The target is a probable oxidoreductase of sulfite reduction from Alphaproteobacteria, possibly just one domain of it: MGFQATLRADTSAAAPAPAQTDKGTRPMTIIVRDDGFHADDRTDFLDLASDTDPATLDPATTQPIRIAFPSSADGRGFSLARLLRLRGYTGRLRAQGHVLADQYAMARRCGFDEVEIDDTLAARQPEDQWLFRADWKAQNYQSLLRGA

The starting design is a 93-residue minibinder: MIEEIIKALKEGNYEEAEELFEKWVREQTGLSEDEDLEELWDDILFLLYSIAYGNFEDAKEYIEFIEKKEAYKEIKDFKSALEAIKEFLEEEQ

Predicted starting complex, target first:
Amino acid sequence: MGFQATLRADTSAAAPAPAQTDKGTRPMTIIVRDDGFHADDRTDFLDLASDTDPATLDPATTQPIRIAFPSSADGRGFSLARLLRLRGYTGRLRAQGHVLADQYAMARRCGFDEVEIDDTLAARQPEDQWLFRADWKAQNYQSLLRGA
Amino acid sequence: MIEEIIKALKEGNYEEAEELFEKWVREQTGLSEDEDLEELWDDILFLLYSIAYGNFEDAKEYIEFIEKKEAYKEIKDFKSALEAIKEFLEEEQ
């Protein structure tokens, strides 16, 4: 099932800019924050695999960190993010890859500032599903476990 | 009570383990839902989440951070519960 779930069948009323042509040949990067979808800002991240040992990282680094999520069932990225924060990392932290809208509150709670997904995943989970999770500080932890 | 939490963990029933853990903590402390213990609930959430995804080395390290928190000294048998979970993690190795 394509990107159809979040988009209308027509483009009536206020036609968006031609940014949609990029979807035909390349995945479009979408950044999710508490207020919804954003374009990628192309920050130079230190890229980490989800299985990185947090003890090997300098928590004083000022470099933004991006942790890869190779599947939504691989929760090690959340553990890594939490351990980085506990060890003192205060920089910008991004979750990238297979993160579901139901996992957004968990991502924020464990210390991620934002989530990076491609247009295929965004088509399956429209912006309003992520916004439903955006009040992550108000969620009790039982709801967060169920969302994972 | 701790035995029930460990049984739930062994069976992969992580939502049940969380519910039992919360119930047990509320019984030990008398806390209502409205009381400000968000850090404790986050610690429990993250610990159980790490276990649910099989990240046992992360879970052990997280227990070390939780054990050191002064705020938790008032919770009767909390250290014993953490040690029981740690033993469970070691047995699954």
């Amino acid at each position: 099932m394509g990107f159809q779930a979040t988009l209308r069948a027509d483009t009536s009323a206020a036609a968006p800019a031609p940014a949609q042509t990029d979807k035909g040949t390349r995945p479009m990067t979408i950044i999710v924050r508490d207020d919804g979808f954003h374009a990628d800002d192309r920050t130079d991240f230190l890229d980490l695999a989800s299985d990185t040992d947090p003890a090997t990282l300098d928590p004083a680094t000022t470099q933004p960190i991006r942790i890869a999520f190779p599947s939504s069932a691989d929760g090690r990225g959340f553990s890594l993010a939490r351990l980085l924060r506990l060890r003192g990392y205060t920089g910008r932290l991004r979750a990238q890859g297979h993160v579901l809208a139901d996992q957004y509150a968990m991502a924020r709670r464990c210390g991620f500032d934002e989530v990076e997904i491609d247009d295929t995943l965004a088509a399956r989970q429209p912006e309003d599903q992520w916004l439903f999770r955006a009040d992550w500080k108000a969620q009790n932890y039982q709801s967060l476990l169920r969302g994972a | 009570m701790i035995e029930e939490i460990i049984k739930a963990l062994k069976e992969g029933n992580y939502e049940e383990a969380e519910e039992l853990f919360e119930k047990w903590v509320r019984e030990q402390t008398g806390l209502s839902e409205d009381e400000d213990l968000e850090e404790l609930w986050d610690d429990i959430l993250f610990l159980l989440y790490s276990i649910a995804y099989g990240n046992f080395e992360d879970a052990k390290e997280y227990i070390e951070f939780i054990e050191k928190k002064e705020a938790y000294k008032e919770i009767k048998d909390f250290k014993s519960a953490l040690e029981a979970i740690k033993e469970f993690l070691e047995e699954e190795q």

The site is mostly helical. The target's Arg76, Arg82, Arg87 and Arg109 supply positive charge, while Phe78, Leu83, Leu86, Met106 and Tyr141 offer nonpolar surface. The binder meets them with its second, third and fourth helices. Every structure and binding effect described here is a computational prediction, not a measurement.

## Mutant 1: position 43

With Asp43→Met, the starting design is predicted to remain the better binder. Asp43, on the binder's third helix, forms a salt bridge with target Arg82. Methionine finds no lasting partner, and the pose shifts, rearranging contacts around target Tyr141. Losing the charge pair is the likely cost.

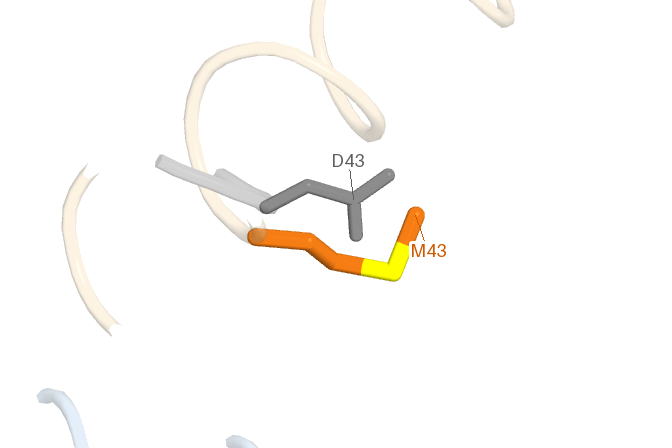
Asp43→Met, with the old binder laid onto the new pose, the old side chain gray and the new orange; target residues, blue in these close-ups, are too distant to appear. Throughout, dashed lines are the polar contacts of just the one model drawn; only those that persist from model to model count as bonds in the text.

## Mutant 2: position 46

If the binder takes on Phe46→Tyr, its engagement with the target will likely be severely impaired. Phe46, one turn further along, rests against target Arg82 and Met106. The mutant cannot be placed reliably. Tyrosine adds only a hydroxyl, which suggests this spot lacks room or a polar partner for it.

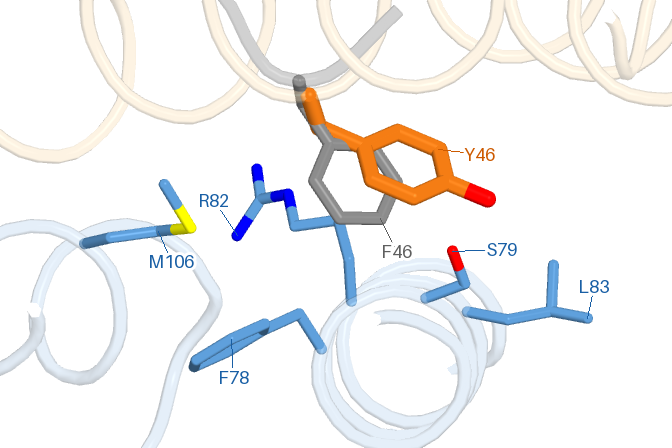
Phe46→Tyr beside target Phe78, Arg82 and Met106.

## Mutant 3: positions 53 and 55

The Tyr53→Trp + Asn55→Trp mutant is predicted to bind far less strongly than the working design, still the starting sequence. Tyr53 ends the third helix against target Ala73 and Gly75, and Asn55, in the following loop, touches target Arg76. No dependable pose emerges. The bulky indoles may crowd this edge, though either could be responsible.

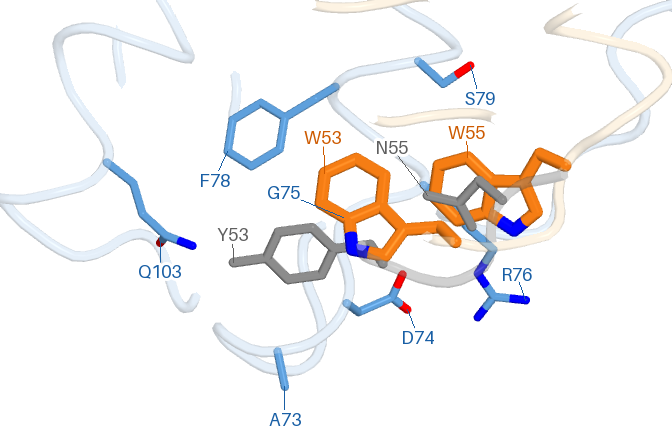
Tyr53→Trp + Asn55→Trp near target Ala73, Gly75 and Arg76.

## Mutant 4: positions 41 and 42

For Trp41→Pro + Asp42→Glu, predicted affinity falls below that of the working design. Trp41 lies against target Tyr141, and Asp42 forms a salt bridge with target Arg109. The mutant's placement is uncertain. Glutamate keeps the charge, whereas proline removes a large ring and disrupts helical hydrogen bonding, making it the likelier, but unproven, cause.

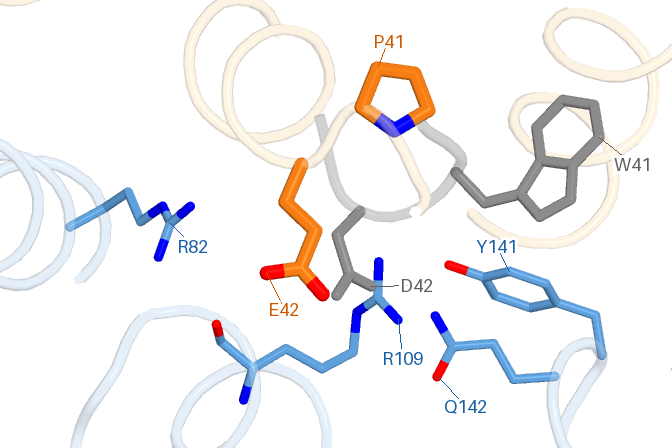
Trp41→Pro + Asp42→Glu near target Arg109 and Tyr141.

## Mutant 5: positions 18 and 49

Against Glu18→Asp + Tyr49→Trp, the working design is expected to stay the better binder. Glu18, on the second helix, hydrogen-bonds to target Tyr141, while Tyr49, on the third, contacts target Phe78 and Met106. A shorter acid may fall short, or a larger ring may not fit; without a trustworthy pose, we cannot say.

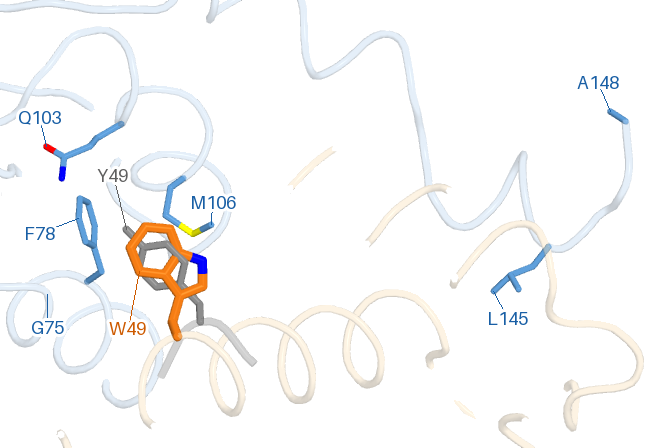
The Tyr49→Trp edit near target Gly75, Phe78 and Met106.

## Mutant 6: positions 18 and 46

Adopting Glu18→His + Phe46→Leu will likely impair engagement badly. Histidine replaces the acid beside target Tyr141, and leucine replaces the flat ring against target Arg82 and Met106. No convincing complex forms in the model. The result fits a need for phenylalanine at 46, but histidine may share the blame.

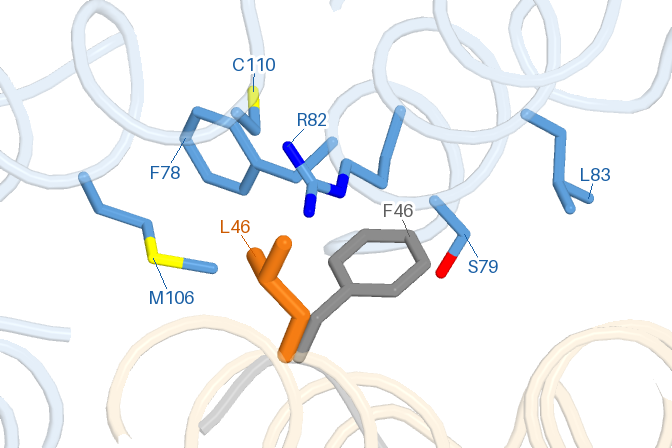
Phe46→Leu, laid onto the earlier pose, near target Phe78, Arg82 and Met106.

## Mutant 7: positions 58 and 62

The Asp58→Asn + Tyr62→Met mutant is computed to bind more strongly than the working design. Both positions lie on the fourth helix. Asp58 forms a salt bridge with target Arg76; Asn58 gives that up, keeps target Leu83 and reaches Pro54. Met62 loses tyrosine's hydrogen bond to target Arg82 but still lies against Arg82 and Leu86, and adds Leu83.

Flexible, nonpolar methionine plausibly suits this leucine patch, though neither edit is tested alone. The pose also shifts: binder Tyr14 gains a hydrogen bond to the backbone of target Ala73, and binder Glu18 leaves target Tyr141. Both edits are carried forward.

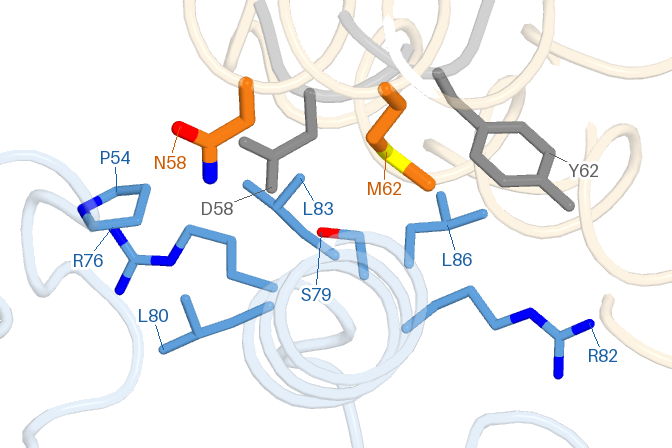
Asp58→Asn + Tyr62→Met with target Pro54, Arg76, Arg82, Leu83 and Leu86.

## Mutant 8: position 62

With Met62→Lys, predicted affinity drops far below that of the new working design, and no reliable pose remains. Lysine is long and flexible like methionine, but it would bring positive charge beside target Arg82, Leu83 and Leu86. Repulsion and the cost of burying a charge are reasonable explanations.

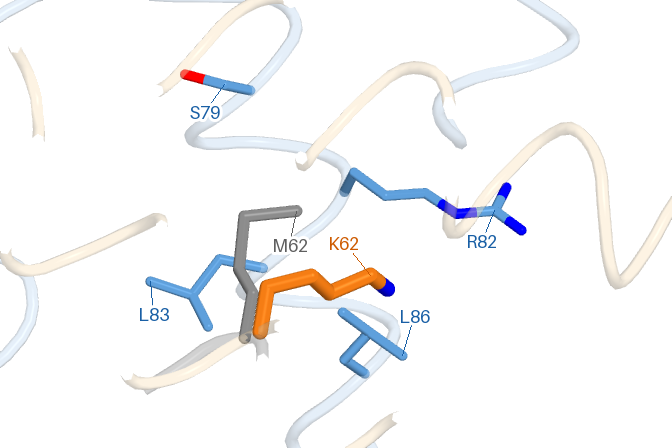
Met62→Lys, laid onto the earlier pose, near target Arg82, Leu83 and Leu86.

## Mutant 9: position 53

If Tyr53→Phe goes ahead, the working design is predicted to be outperformed. In the current pose, Tyr53 hydrogen-bonds to the backbone of target Ala73 and Gly75 and rests on Gly75 and Arg76. Phenylalanine keeps the packing without those bonds, and binder Ser50 loses its hydrogen bond to target Ser79.

The contacts do not explain the gain. Perhaps the hydroxyl's bonds fail to repay the cost of shedding its water. Phe53 joins the working design.

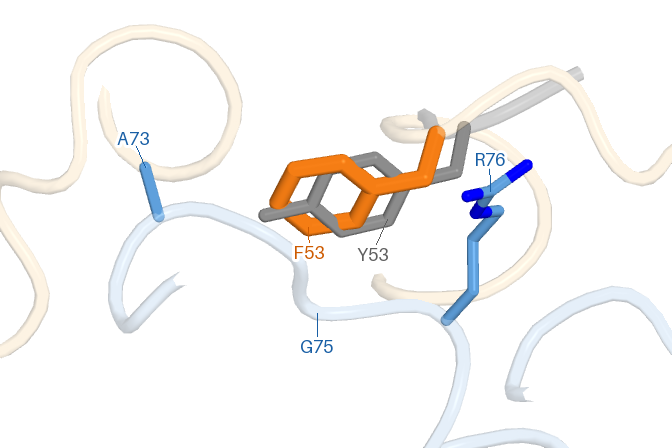
Tyr53→Phe beside target Ala73, Gly75 and Arg76.

## Mutant 10: position 46

With Phe46→Met, engagement will likely be greatly weakened. Phe46 now nestles among target Phe78, Arg82, Met106, Arg109 and Cys110, of which methionine retains only Arg82 and Cys110. Elsewhere, the backbone hydrogen bond between binder Glu39 and target Arg82 disappears. Being nonpolar is apparently not enough: this pocket seems to need the phenyl ring's shape.

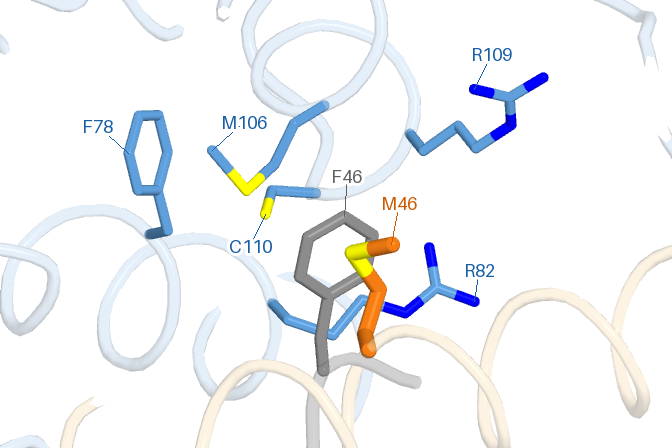
Phe46→Met among target Phe78, Arg82, Met106, Arg109 and Cys110.

## Mutant 11: positions 50 and 65

The Ser50→Ala + Phe65→Leu mutant is predicted to bind more strongly than the working design. Position 50 only grazes target Ser79, before and after. On the fourth helix, Leu65 keeps phenylalanine's contacts with target Leu86 and Arg87. The pose shifts, bringing binder Phe53 against target Asp74, but also separating binder Glu18 from target Arg109 and putting binder Lys69 near the like-charged target Arg82.

These contacts offer no clear explanation. Alanine favors helices and leucine may fit more easily, but their contributions cannot be separated. Both edits stay.

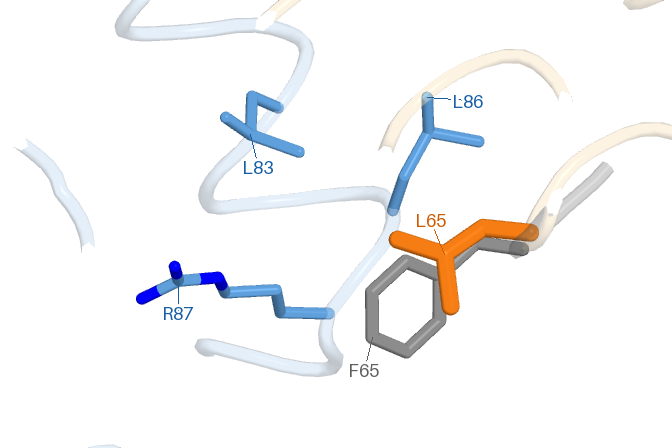
The Phe65→Leu edit beside target Leu83, Leu86 and Arg87.

## Mutant 12: positions 38 and 50

For Glu38→Lys + Ala50→Leu, predicted affinity is sharply diminished versus the working design. Glu38, on the third helix, contacts target Tyr141, and Ala50 skims target Ser79. The model finds no secure placement. Reversing a charge near an arginine-rich surface could explain this, as could crowding by leucine.

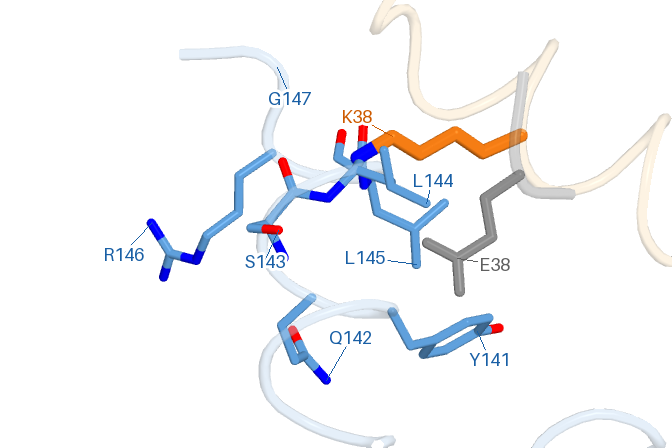
Glu38→Lys, laid onto the earlier pose, near target Tyr141, Gln142 and Leu144.

## Mutant 13: positions 42 and 49

If Asp42→Leu + Tyr49→His goes ahead, the working design is expected to remain the better binder. Leu42 still touches target Arg109 but cannot form the salt bridge. His49 keeps target Gly75 and trades Met106 for Phe78. The pose shifts, and binder Phe53 leaves target Asp74. Either the missing charge or the smaller, more polar ring could account for the decline.

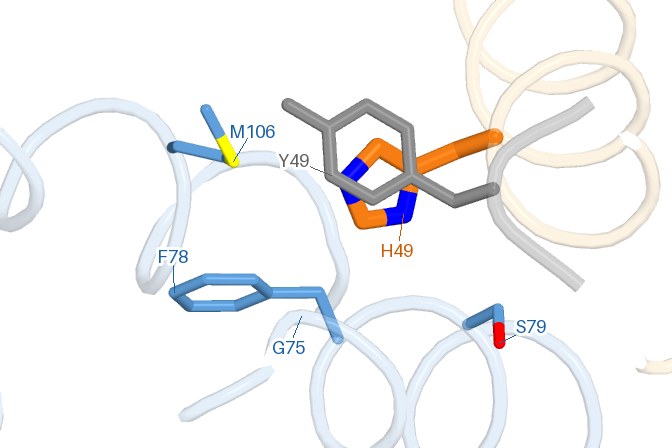
The Tyr49→His edit near target Gly75, Phe78 and Met106.

## Mutant 14: positions 46 and 49

Taking on Phe46→Lys + Tyr49→Lys will likely impair engagement severely. Both rings that cover target Met106 give way to charged chains, and no credible pose results. The mutant probably pays twice, losing nonpolar packing while bringing positive charge toward target Arg82 and Arg109.

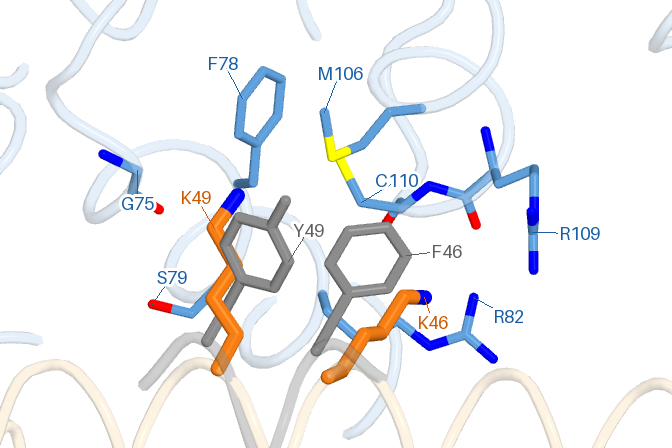
Phe46→Lys + Tyr49→Lys, laid onto the earlier pose, near target Phe78, Arg82, Met106 and Arg109.

## Mutant 15: positions 42 and 43

The Asp42→Gln + Asp43→Thr mutant is computed to bind much less strongly than the working design. The salt bridges to target Arg109 and Arg82 both vanish. In a shifted pose, Gln42 touches target Arg82 and Tyr141, and Thr43 touches target Leu86, which binder Met62 no longer reaches. The aspartates appear to hold the binder in register.

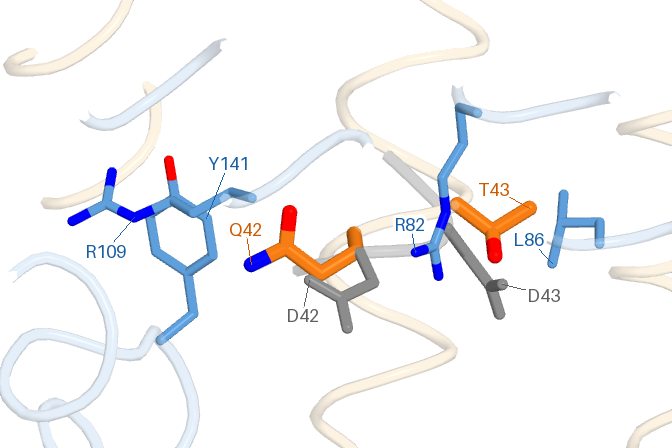
Asp42→Gln + Asp43→Thr, with the old binder laid onto the new pose, near target Arg82, Leu86, Arg109 and Tyr141.

## What the target favors

The best design is mutant 11, carrying Ser50→Ala + Tyr53→Phe + Asp58→Asn + Tyr62→Met + Phe65→Leu. It is predicted to bind far better than the start, with a confidently modelled interface.

Its sequence is: MIEEIIKALKEGNYEEAEELFEKWVREQTGLSEDEDLEELWDDILFLLYAIAFGNFENAKEMIELIEKKEAYKEIKDFKSALEAIKEFLEEEQ

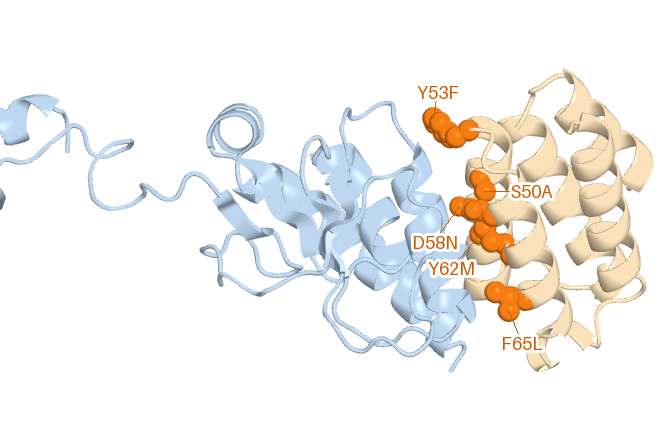
The final complex, with the target pale blue, the binder pale orange and side chains that differ from the start as orange spheres.

The predictions favor phenylalanine at binder position 46, in the pocket lined by target Phe78, Arg82, Met106, Arg109 and Cys110. Even tyrosine or methionine there carries a large predicted cost. They also favor Asp42 and Asp43, paired with target Arg109 and Arg82, although only position 43 is tested alone.

Around this center, the predictions favor moderately sized nonpolar side chains: Phe53 against target Gly75 and Arg76, and Met62 and Leu65 on the patch around target Leu86. Tyr49, a small residue at 50 and neutral Asn58 belong to the favored combination, but the evidence for them, as for Met62 and Leu65, comes largely from paired edits. Binder Glu61 keeps its salt bridge with target Arg87, untested.

The predictions argue against positive charge at 62 and against removing the central acids. Less certainly, they discourage lysine at 38, 46 or 49, proline at 41, and extra bulk at 49, 50, 53 or 55. Not every polar contact needs protecting: designs that give up the salt bridge at 58 and the hydrogen bonds at 53 and 62 are predicted to bind better.